# Antibody replacements at the surface of a putative pterin-4-alpha-carbinolamine dehydratase

A helical serine, ringed by hydrogen bonds from both antibody chains, marks this site on a putative pterin-4-alpha-carbinolamine dehydratase from Pseudomonadota. The binder is an antibody Fv. Every structure and every effect on binding described here is a computational prediction, not a measurement.

Target sequence: MMQKLNSTQVAEMLFTLPGWSHDAQRESISRTYVFADFMQAFAFMTQIAMAAEKHNHHPEWSNVYNRVSITWTTHDVNGLSGNDIAMAQLCDRACAAYAQASSST

Starting design: VH: EVQLVQSGAEVKKPGASVKVSCKASGYTFTPYAMHWVRQAPGQGLEWIGYILPRNGYTTYRRKFQGRVTMTADTSTSTVYMELSSLRSEDTAVYYCARELDGTDAMGYWGQGTLVTVSS VL: DVQVTQSPSSLSASVGDRVTITCRSSQSLSYGGGNSDLSWYLHKPGKAPQLLIYEASKRASGVPDRFSGSGSGTDFTLTISSLQPEDFATYYCQQSLSSVRTFGQGTKVEIK

Structure prediction before any mutation:
Amino acid sequence: MMQKLNSTQVAEMLFTLPGWSHDAQRESISRTYVFADFMQAFAFMTQIAMAAEKHNHHPEWSNVYNRVSITWTTHDVNGLSGNDIAMAQLCDRACAAYAQASSST
Amino acid sequence: EVQLVQSGAEVKKPGASVKVSCKASGYTFTPYAMHWVRQAPGQGLEWIGYILPRNGYTTYRRKFQGRVTMTADTSTSTVYMELSSLRSEDTAVYYCARELDGTDAMGYWGQGTLVTVSS
Amino acid sequence: DVQVTQSPSSLSASVGDRVTITCRSSQSLSYGGGNSDLSWYLHKPGKAPQLLIYEASKRASGVPDRFSGSGSGTDFTLTISSLQPEDFATYYCQQSLSSVRTFGQGTKVEIK
């Protein structure tokens, strides 16, 4: 999981994450989630924060009311790693628990 | 033996489009990214982008975003690069190149296709 | 954008000379384990480019032992230990740290 993904691996893994945008110059992936209200957004962020600490892999993110914007990248490898993919998948699963949340992008 | 055979030279007018093909043989086509690189007269090498044939995923250099489209036809083991809104500065030799196994390096190259843009 | 800059832009050398070409990156190309996303290519007019070195120091199959790569982080070197007649060409470094690749501007090695 700490190994840098090469171009083929990135292409393969990002295909499984259709809601995530890839910044190919920086090598990061991003998604914005829209929730019914701030309570859901904050609950989602709290869940992701605890998972991030458990996995020792932390996002760059922001929140405005019911919107949460999340970016994953792996600074230790100057690129994307399996950790970024795993955390993005975890975000999508966690978001699914909020029936009112819509897929961004 | 890995071979990449490109389509022949093209002469185009400004504003037109060109589609260059790269037919692969000697390996399993779909799991290897195919890159495109060009060299304009008197200039160095310039990377354009790549496609993964298995799923059609593409990444392009920003300056070509919106003008370049890469596609793959798995039934013929062929990758295409289409460049639109051609300008005189797009005159170059265009190469396809396949990644060396398990790396980001371009280990196998096509013979090149000259595209000339003139009025 | 990750930029790579080569030095010198050109050089003149004789057969048998030791030649060094440097490549400097605008940011570190290291990605752990001592590995770096830097490749070296040889290019002659009328021919396709040829991969010489990948991952900064690994020689591609069929590349003669006189070619070696070294360096890490932001500074990299291609060395030709004893220049041969077939080595007069233009050499390019390339970074692949990001999905977007960039080439150096090239170093032309000419016969003295």

The prefixes H: and L: mark the binder's heavy and light chains, each numbered sequentially; unprefixed residues belong to the target. Each candidate is compared with the baseline, the best design so far, and its replacements carry forward only if it ranks higher.

## H:Tyr57Ala and L:Tyr31Trp

H:Tyr57 lies against Ala11 and Leu14 and hydrogen-bonds to His22, while L:Tyr31 touches Lys4 and Val77. What happens with alanine and tryptophan, respectively?

Predicted binding is weaker, and no reliable pose emerges. Removing the heavy-chain ring probably costs helix coverage, though the tryptophan may also contribute.

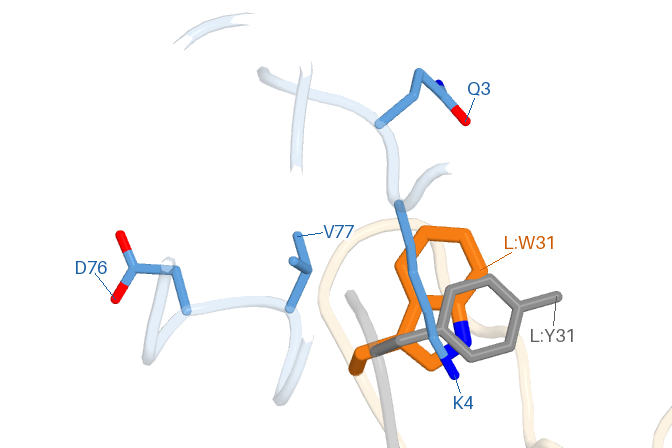
L:Tyr31Trp is shown with the old side chain gray, the new one orange, and target residues Gln3, Lys4, Asp76 and Val77 blue. Here and below, any dashes link polar atoms that lie close in one sampled model; the text counts only contacts that most of the models share.

## H:Glu99Thr

In CDR-H3, H:Glu99 hydrogen-bonds to Thr8. How does threonine compare?

This candidate ranks lower, and its placement is uncertain. Threonine is probably too short to keep the bond, and nothing here compensates.

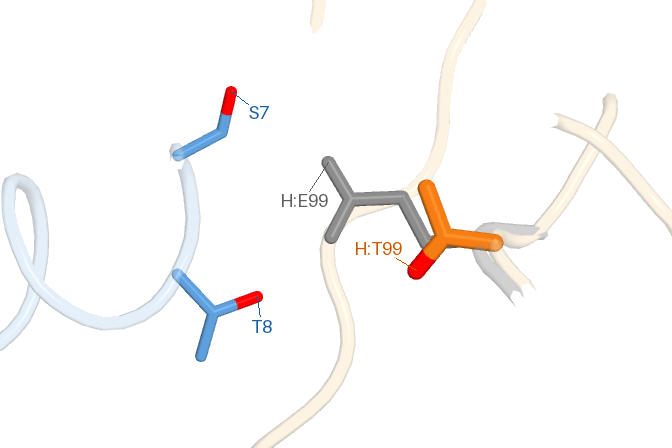
H:Glu99Thr is overlaid on the baseline pose beside Ser7 and Thr8.

## H:Arg54Tyr, H:Asn55Tyr and L:Leu97Gln

H:Arg54 forms a salt bridge with Glu12, and H:Asn55 bonds to the Ala11 backbone and touches Phe15. L:Leu97 meets Asn78 and, through its backbone, Lys4. What do two tyrosines and a glutamine do?

The calculation disfavors them and leaves their contacts unresolved. Losing the charge pair is one plausible cause.

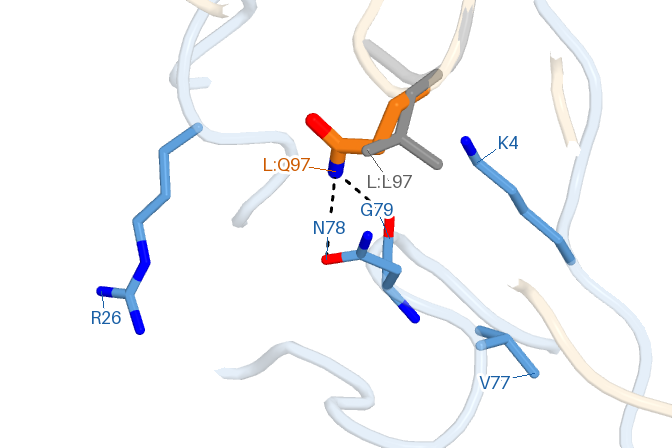
L:Leu97Gln appears with Lys4, Val77 and Asn78.

## H:Ala33Ser, H:Leu52Asn and H:Thr103His

H:Ala33 grazes Thr8, H:Leu52 rests on Ala11 and Glu12, and H:Thr103 brushes Asn6. How do serine, asparagine and histidine fare?

The predicted effect is negative, with no dependable geometry. Polar asparagine may suit the Ala11 methyl group less than leucine does, but its effect is not isolated.

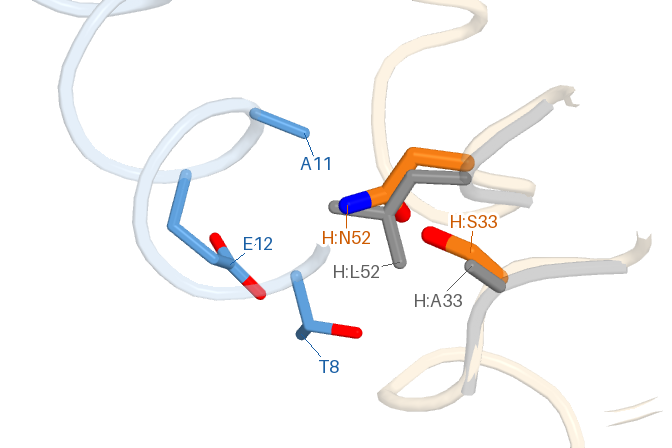
H:Leu52Asn and H:Ala33Ser are overlaid on the baseline pose near Thr8, Ala11 and Glu12.

## H:Tyr50Val and L:Arg101Asn

H:Tyr50 sits against Ser7 and bonds to its backbone, and L:Arg101 also hydrogen-bonds to this serine. What follows from shortening them to valine and asparagine?

The pair ranks lower and cannot be placed reliably. Both side chains may fall short of Ser7.

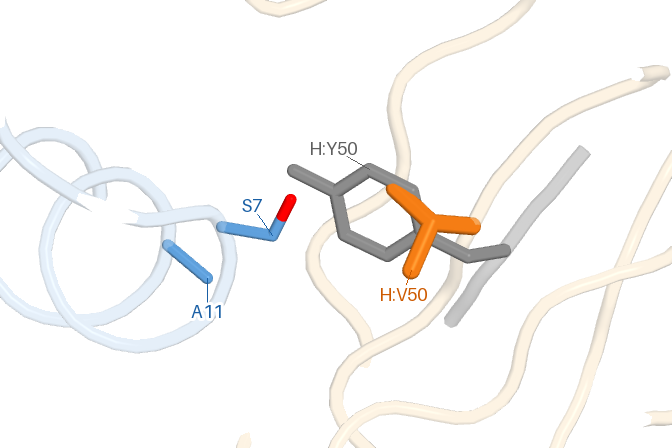
H:Tyr50Val is drawn with Ser7 and Ala11.

## L:Gly33Asn, L:Ser98Thr and L:Val100Pro

L:Gly33 has no lasting target contact, whereas in CDR-L3, L:Ser98 touches Gln25 and L:Val100 touches Ala24 and Gln25. What comes of asparagine, threonine and proline?

Modelled binding weakens, and the pose is uncertain. Proline restricts the backbone and removes an amide hydrogen, which could disturb the loop.

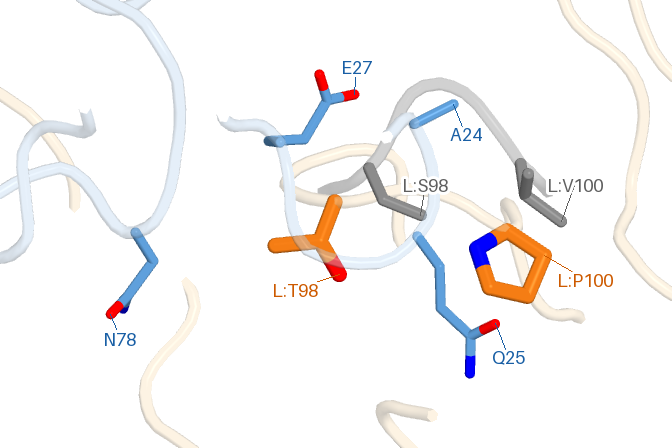
L:Ser98Thr and L:Val100Pro appear with Ala24, Gln25, Glu27 and Asn78.

## H:Glu99Asp, L:Ser98Thr and L:Val100Pro

What if the same threonine and proline beside Gln25 instead accompany aspartate at H:Glu99, the partner of Thr8?

This combination is also disfavored by the calculation, again without a trustworthy pose. Either the shorter acid or the altered light-chain loop could be responsible.

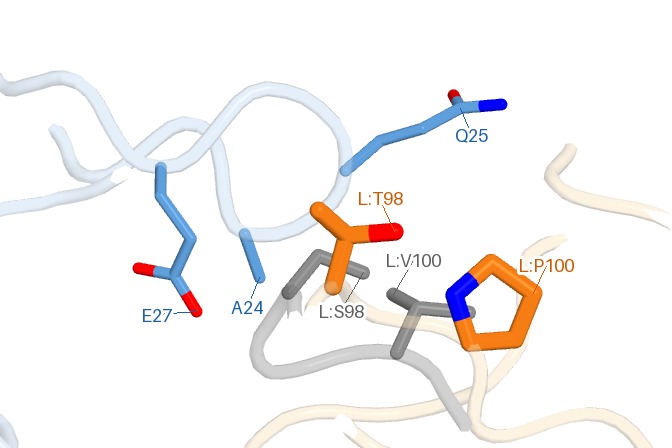
L:Ser98Thr and L:Val100Pro are shown near Ala24, Gln25 and Glu27.

## H:Gly102Glu and L:Tyr31Leu

H:Gly102 only skims Asn6, while L:Tyr31 in CDR-L1 covers Lys4 and Val77. How do glutamate and leucine compare?

The candidate ranks lower. With no settled pose, contacts cannot show whether the added charge or the branched hydrophobic side chain is at fault.

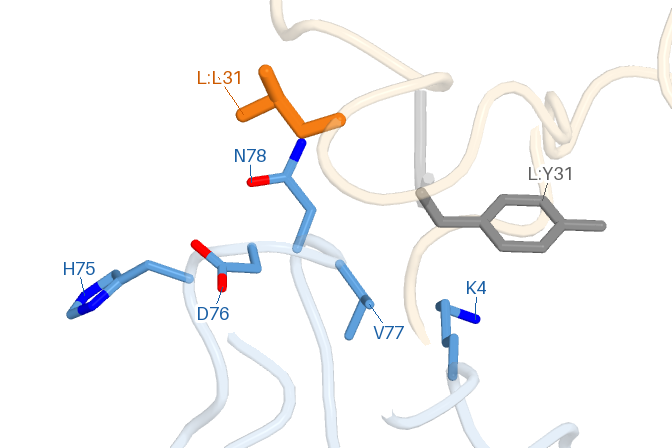
L:Tyr31Leu is drawn with Lys4, Asp76 and Val77.

## L:Ser98Thr

L:Ser98 lies against Gln25. What does threonine do by itself?

Predicted binding is stronger, and L:Ser98Thr enters the baseline. Threonine keeps the Gln25 contact and also reaches Glu27, probably because it adds a methyl group while retaining the hydroxyl. The earlier losses with this replacement therefore point to its companions, with L:Val100Pro the common suspect.

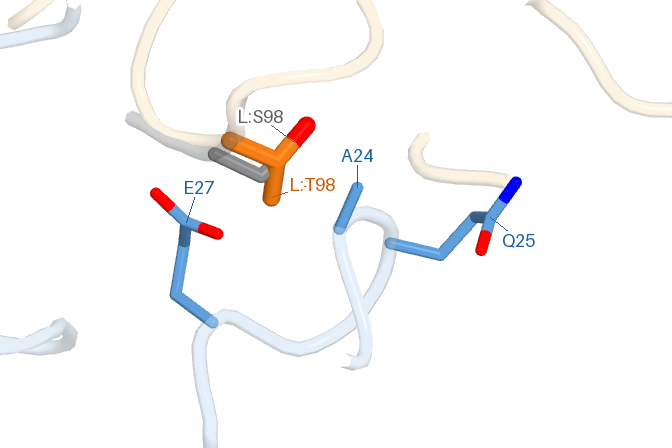
L:Ser98Thr appears beside Ala24, Gln25 and Glu27.

## H:Ala33Thr, H:Asn55Ile and L:Ser99Met

H:Ala33 grazes Thr8, and H:Asn55 meets Ala11 and Phe15. L:Ser99 nestles against Ala24, pairs with its backbone and hydrogen-bonds to Glu27. What do threonine, isoleucine and methionine bring?

The predicted effect is strongly negative, and no clear pose results. Isoleucine and methionine give up polar groups, and methionine may crowd Ala24, but the causes cannot be separated.

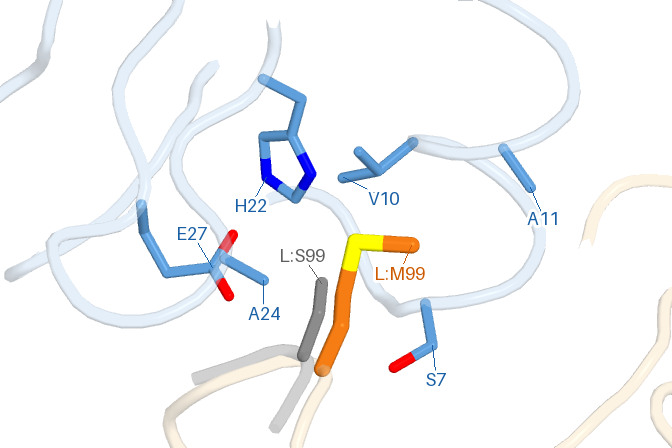
L:Ser99Met is shown with Ser7, His22, Ala24 and Glu27.

## L:Tyr31Asn and L:Gly32Glu

In this baseline, L:Tyr31 leans on Lys4 and L:Gly32 brushes Asp76. What happens with asparagine and glutamate?

Computed binding is weaker. L:Asn31 touches Val77 instead of Lys4, L:Glu32 presses against Asp76, and L:Leu97 loses its packing against Lys4. Repulsion between the two acids is a likely contributor.

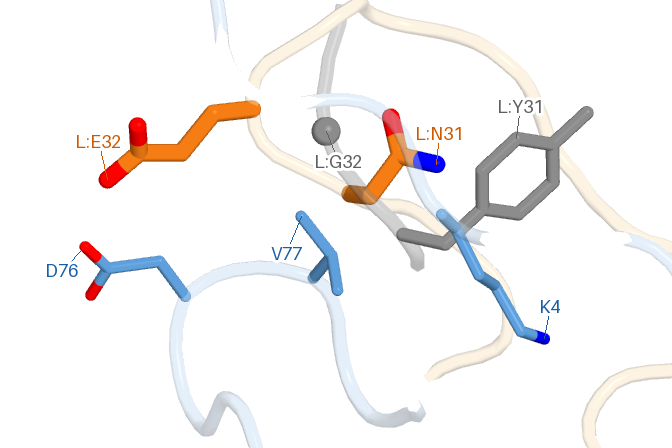
L:Tyr31Asn and L:Gly32Glu appear with Lys4, Asp76 and Val77.

## H:Ala33Leu and H:Glu99Thr

H:Ala33 in CDR-H1 scarcely reaches Thr8, to which H:Glu99 hydrogen-bonds. How do leucine and threonine fare together?

The calculation favors the pair, and both join the baseline. H:Leu33 fits against Ser7 and Thr8, while H:Thr99 only grazes Thr8. H:Tyr57 gains contact with Phe15, although H:Tyr50 loses its bond to the Ser7 backbone, H:Leu52 leaves Thr8, and L:Thr98 leaves Glu27.

Since H:Glu99Thr alone ranks lower on the starting design, leucine packing plausibly compensates for the lost bond, perhaps using room the threonine frees. Leucine is not tested alone.

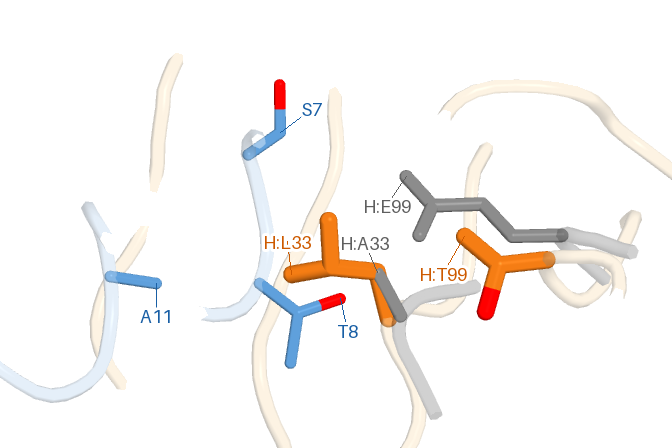
H:Ala33Leu and H:Glu99Thr are drawn with Ser7, Thr8 and Ala11.

## L:Ser99Arg

L:Ser99 pairs with the Ala24 backbone and bonds to Glu27 through both its backbone and its hydroxyl. What does arginine do here?

Predicted binding is far weaker. Arginine reaches and bonds to His22, but the Ala24 backbone pairing and the side-chain bond to Glu27 disappear. H:Asp104 also loses a bond to Ser7, and packing at Phe15 and Gln25 diminishes. The long side chain seems to unsettle a closely fitted region.

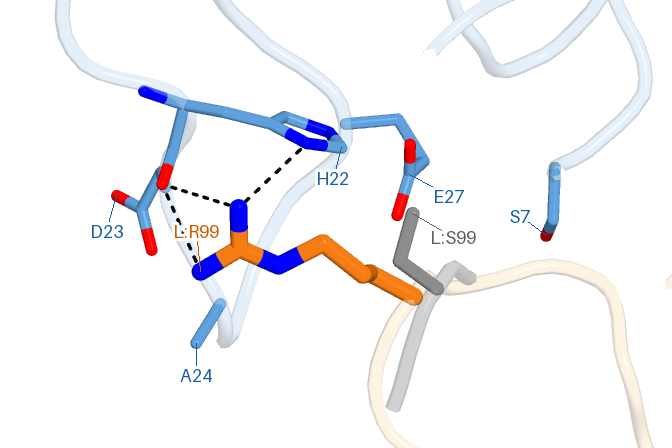
L:Ser99Arg appears among Ser7, His22, Ala24 and Glu27.

## H:Arg54His and L:Ser99Gly

H:Arg54 pairs its charge with Glu12, and the L:Ser99 hydroxyl bonds to Glu27. How do histidine and glycine compare?

They rank much lower. Histidine touches and hydrogen-bonds to Glu12 without a salt bridge, and glycine keeps only the backbone bonds. H:Tyr57 also loses Phe15, and H:Arg62 its bond to Gln25. Poorer pairing with either target acid could explain the drop.

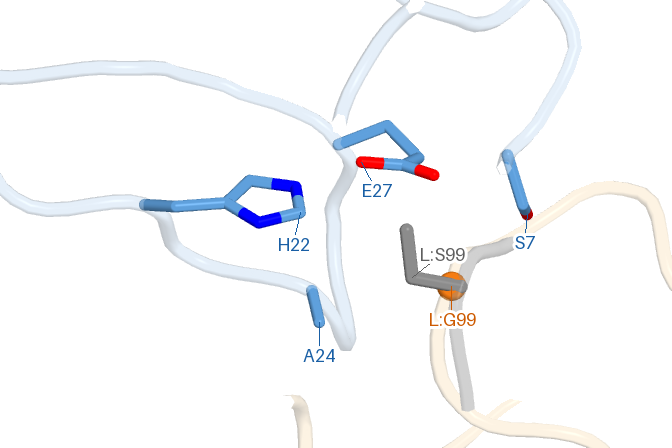
L:Ser99Gly is shown near Ser7, His22, Ala24 and Glu27.

## H:Gly102Arg and H:Asp104Lys

H:Gly102 skims Asn6, while H:Asp104 rests on Asn6 and bonds to the backbone and side chain of Ser7. What follows from putting arginine and lysine into CDR-H3?

The calculation strongly disfavors this candidate and finds no reliable pose. Lysine cannot accept hydrogen bonds as aspartate does, a likely cost, though arginine's bulk and charge may add to it.

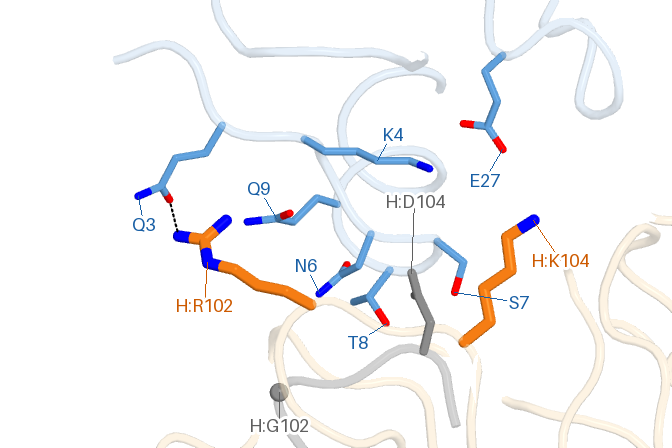
H:Asp104Lys and H:Gly102Arg are drawn with Lys4, Asn6, Ser7 and Thr8.

## H:Tyr57Arg

In CDR-H2, H:Tyr57 spans Ala11, Leu14 and Phe15 and bonds to His22. How does arginine fare in its place?

Expected binding is much weaker, and the placement is uncertain. A flexible, charged side chain probably covers this hydrophobic patch poorly compared with an aromatic ring.

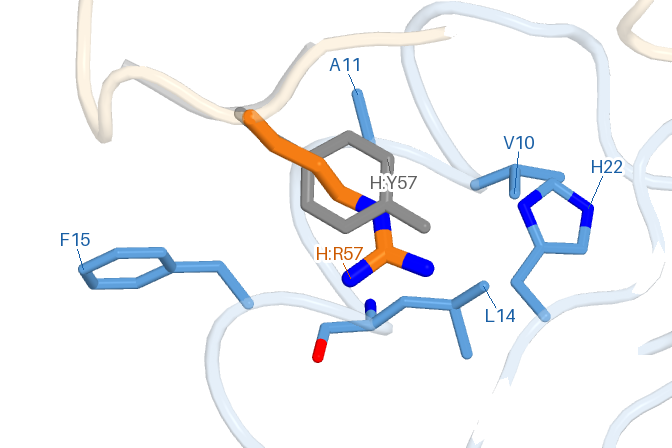
H:Tyr57Arg is overlaid on the baseline pose beside Ala11, Leu14, Phe15 and His22.

## H:Tyr50Leu

H:Tyr50 now lies against Ser7 without a hydrogen bond. What does leucine change?

The predicted effect is negative. Leucine makes no consistent target contact, and H:Tyr57 loses Phe15, although L:Thr98 regains Glu27. The ring's reach appears to matter even without its bond.

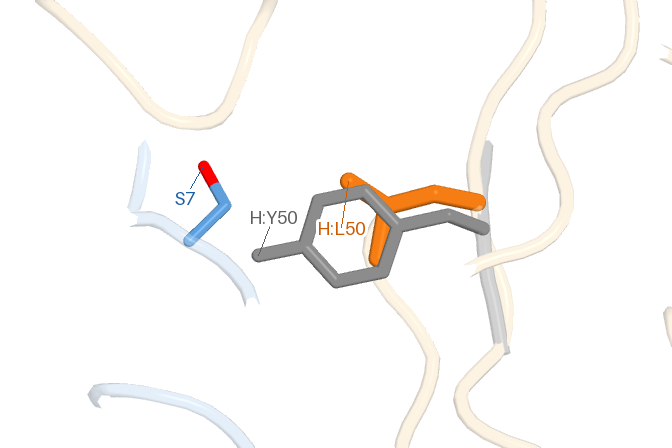
H:Tyr50Leu is shown with Ser7.

## H:Gly102Thr, L:Tyr31Ser and L:Arg101Lys

H:Gly102 brushes Asn6, L:Tyr31 covers Lys4 and Val77, and L:Arg101 bonds to Ser7. What comes of threonine, serine and lysine?

The candidate ranks higher, and all three carry forward. H:Thr102 still only brushes Asn6, L:Ser31 keeps Lys4 but not Val77, and L:Lys101 preserves the Ser7 bond. H:Asp104 gains packing against Ser7, suggesting a closer fit, but these contacts neither fully explain the gain nor single out one replacement.

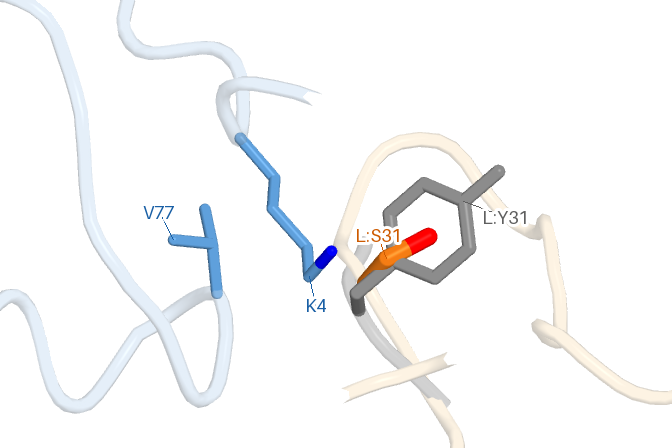
L:Tyr31Ser appears with Lys4 and Val77.

## What this target wants from a binder

The best design combines H:Ala33Leu, H:Glu99Thr, H:Gly102Thr, L:Tyr31Ser, L:Ser98Thr and L:Arg101Lys. It ranks far above the start, and its interface is predicted with confidence.

Final design: VH: EVQLVQSGAEVKKPGASVKVSCKASGYTFTPYLMHWVRQAPGQGLEWIGYILPRNGYTTYRRKFQGRVTMTADTSTSTVYMELSSLRSEDTAVYYCARTLDTTDAMGYWGQGTLVTVSS VL: DVQVTQSPSSLSASVGDRVTITCRSSQSLSSGGGNSDLSWYLHKPGKAPQLLIYEASKRASGVPDRFSGSGSGTDFTLTISSLQPEDFATYYCQQSLTSVKTFGQGTKVEIK

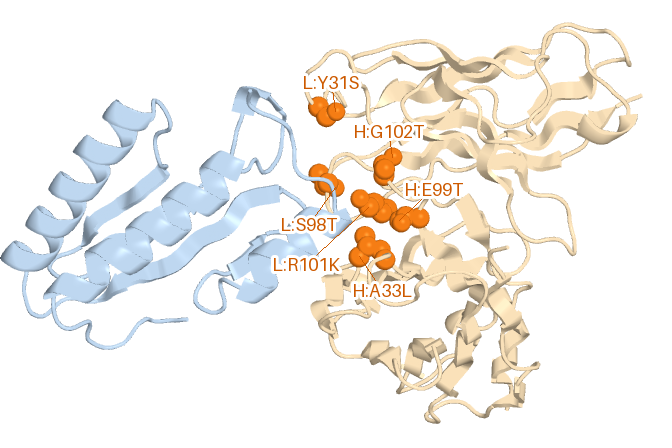
The final complex shows the target in pale blue and the binder in pale orange, with side chains that differ from the start as orange spheres.

Around Ser7 and Thr8, the predictions favor close packing alongside polar partners: leucine at H:33 paired with threonine at H:99, an aromatic ring at H:50, an acceptor such as aspartate at H:104, and a long donor such as lysine at L:101. Farther along the helix, they favor H:Leu52 and H:Tyr57 over the hydrophobic surface, H:Asn55 at the Ala11 backbone, and positively charged H:Arg54 opposite Glu12.

At Ala24, Gln25 and Glu27, the preferred CDR-L3 has threonine at L:98, a small hydroxyl-bearing serine at L:99, and valine at L:100, whose backbone also bonds to Ala24 in the final model. L:Asp37 supplies a salt bridge to Lys4, though no candidate tests it.

The clearest things to avoid, according to the predictions, are arginine at H:57 or L:99, leucine at H:50, and trimming H:Glu99 to threonine by itself. Combined replacements also argue, less directly, against proline at L:100, an acid beside Asp76, and positive charges in CDR-H3 near Asn6 and Ser7.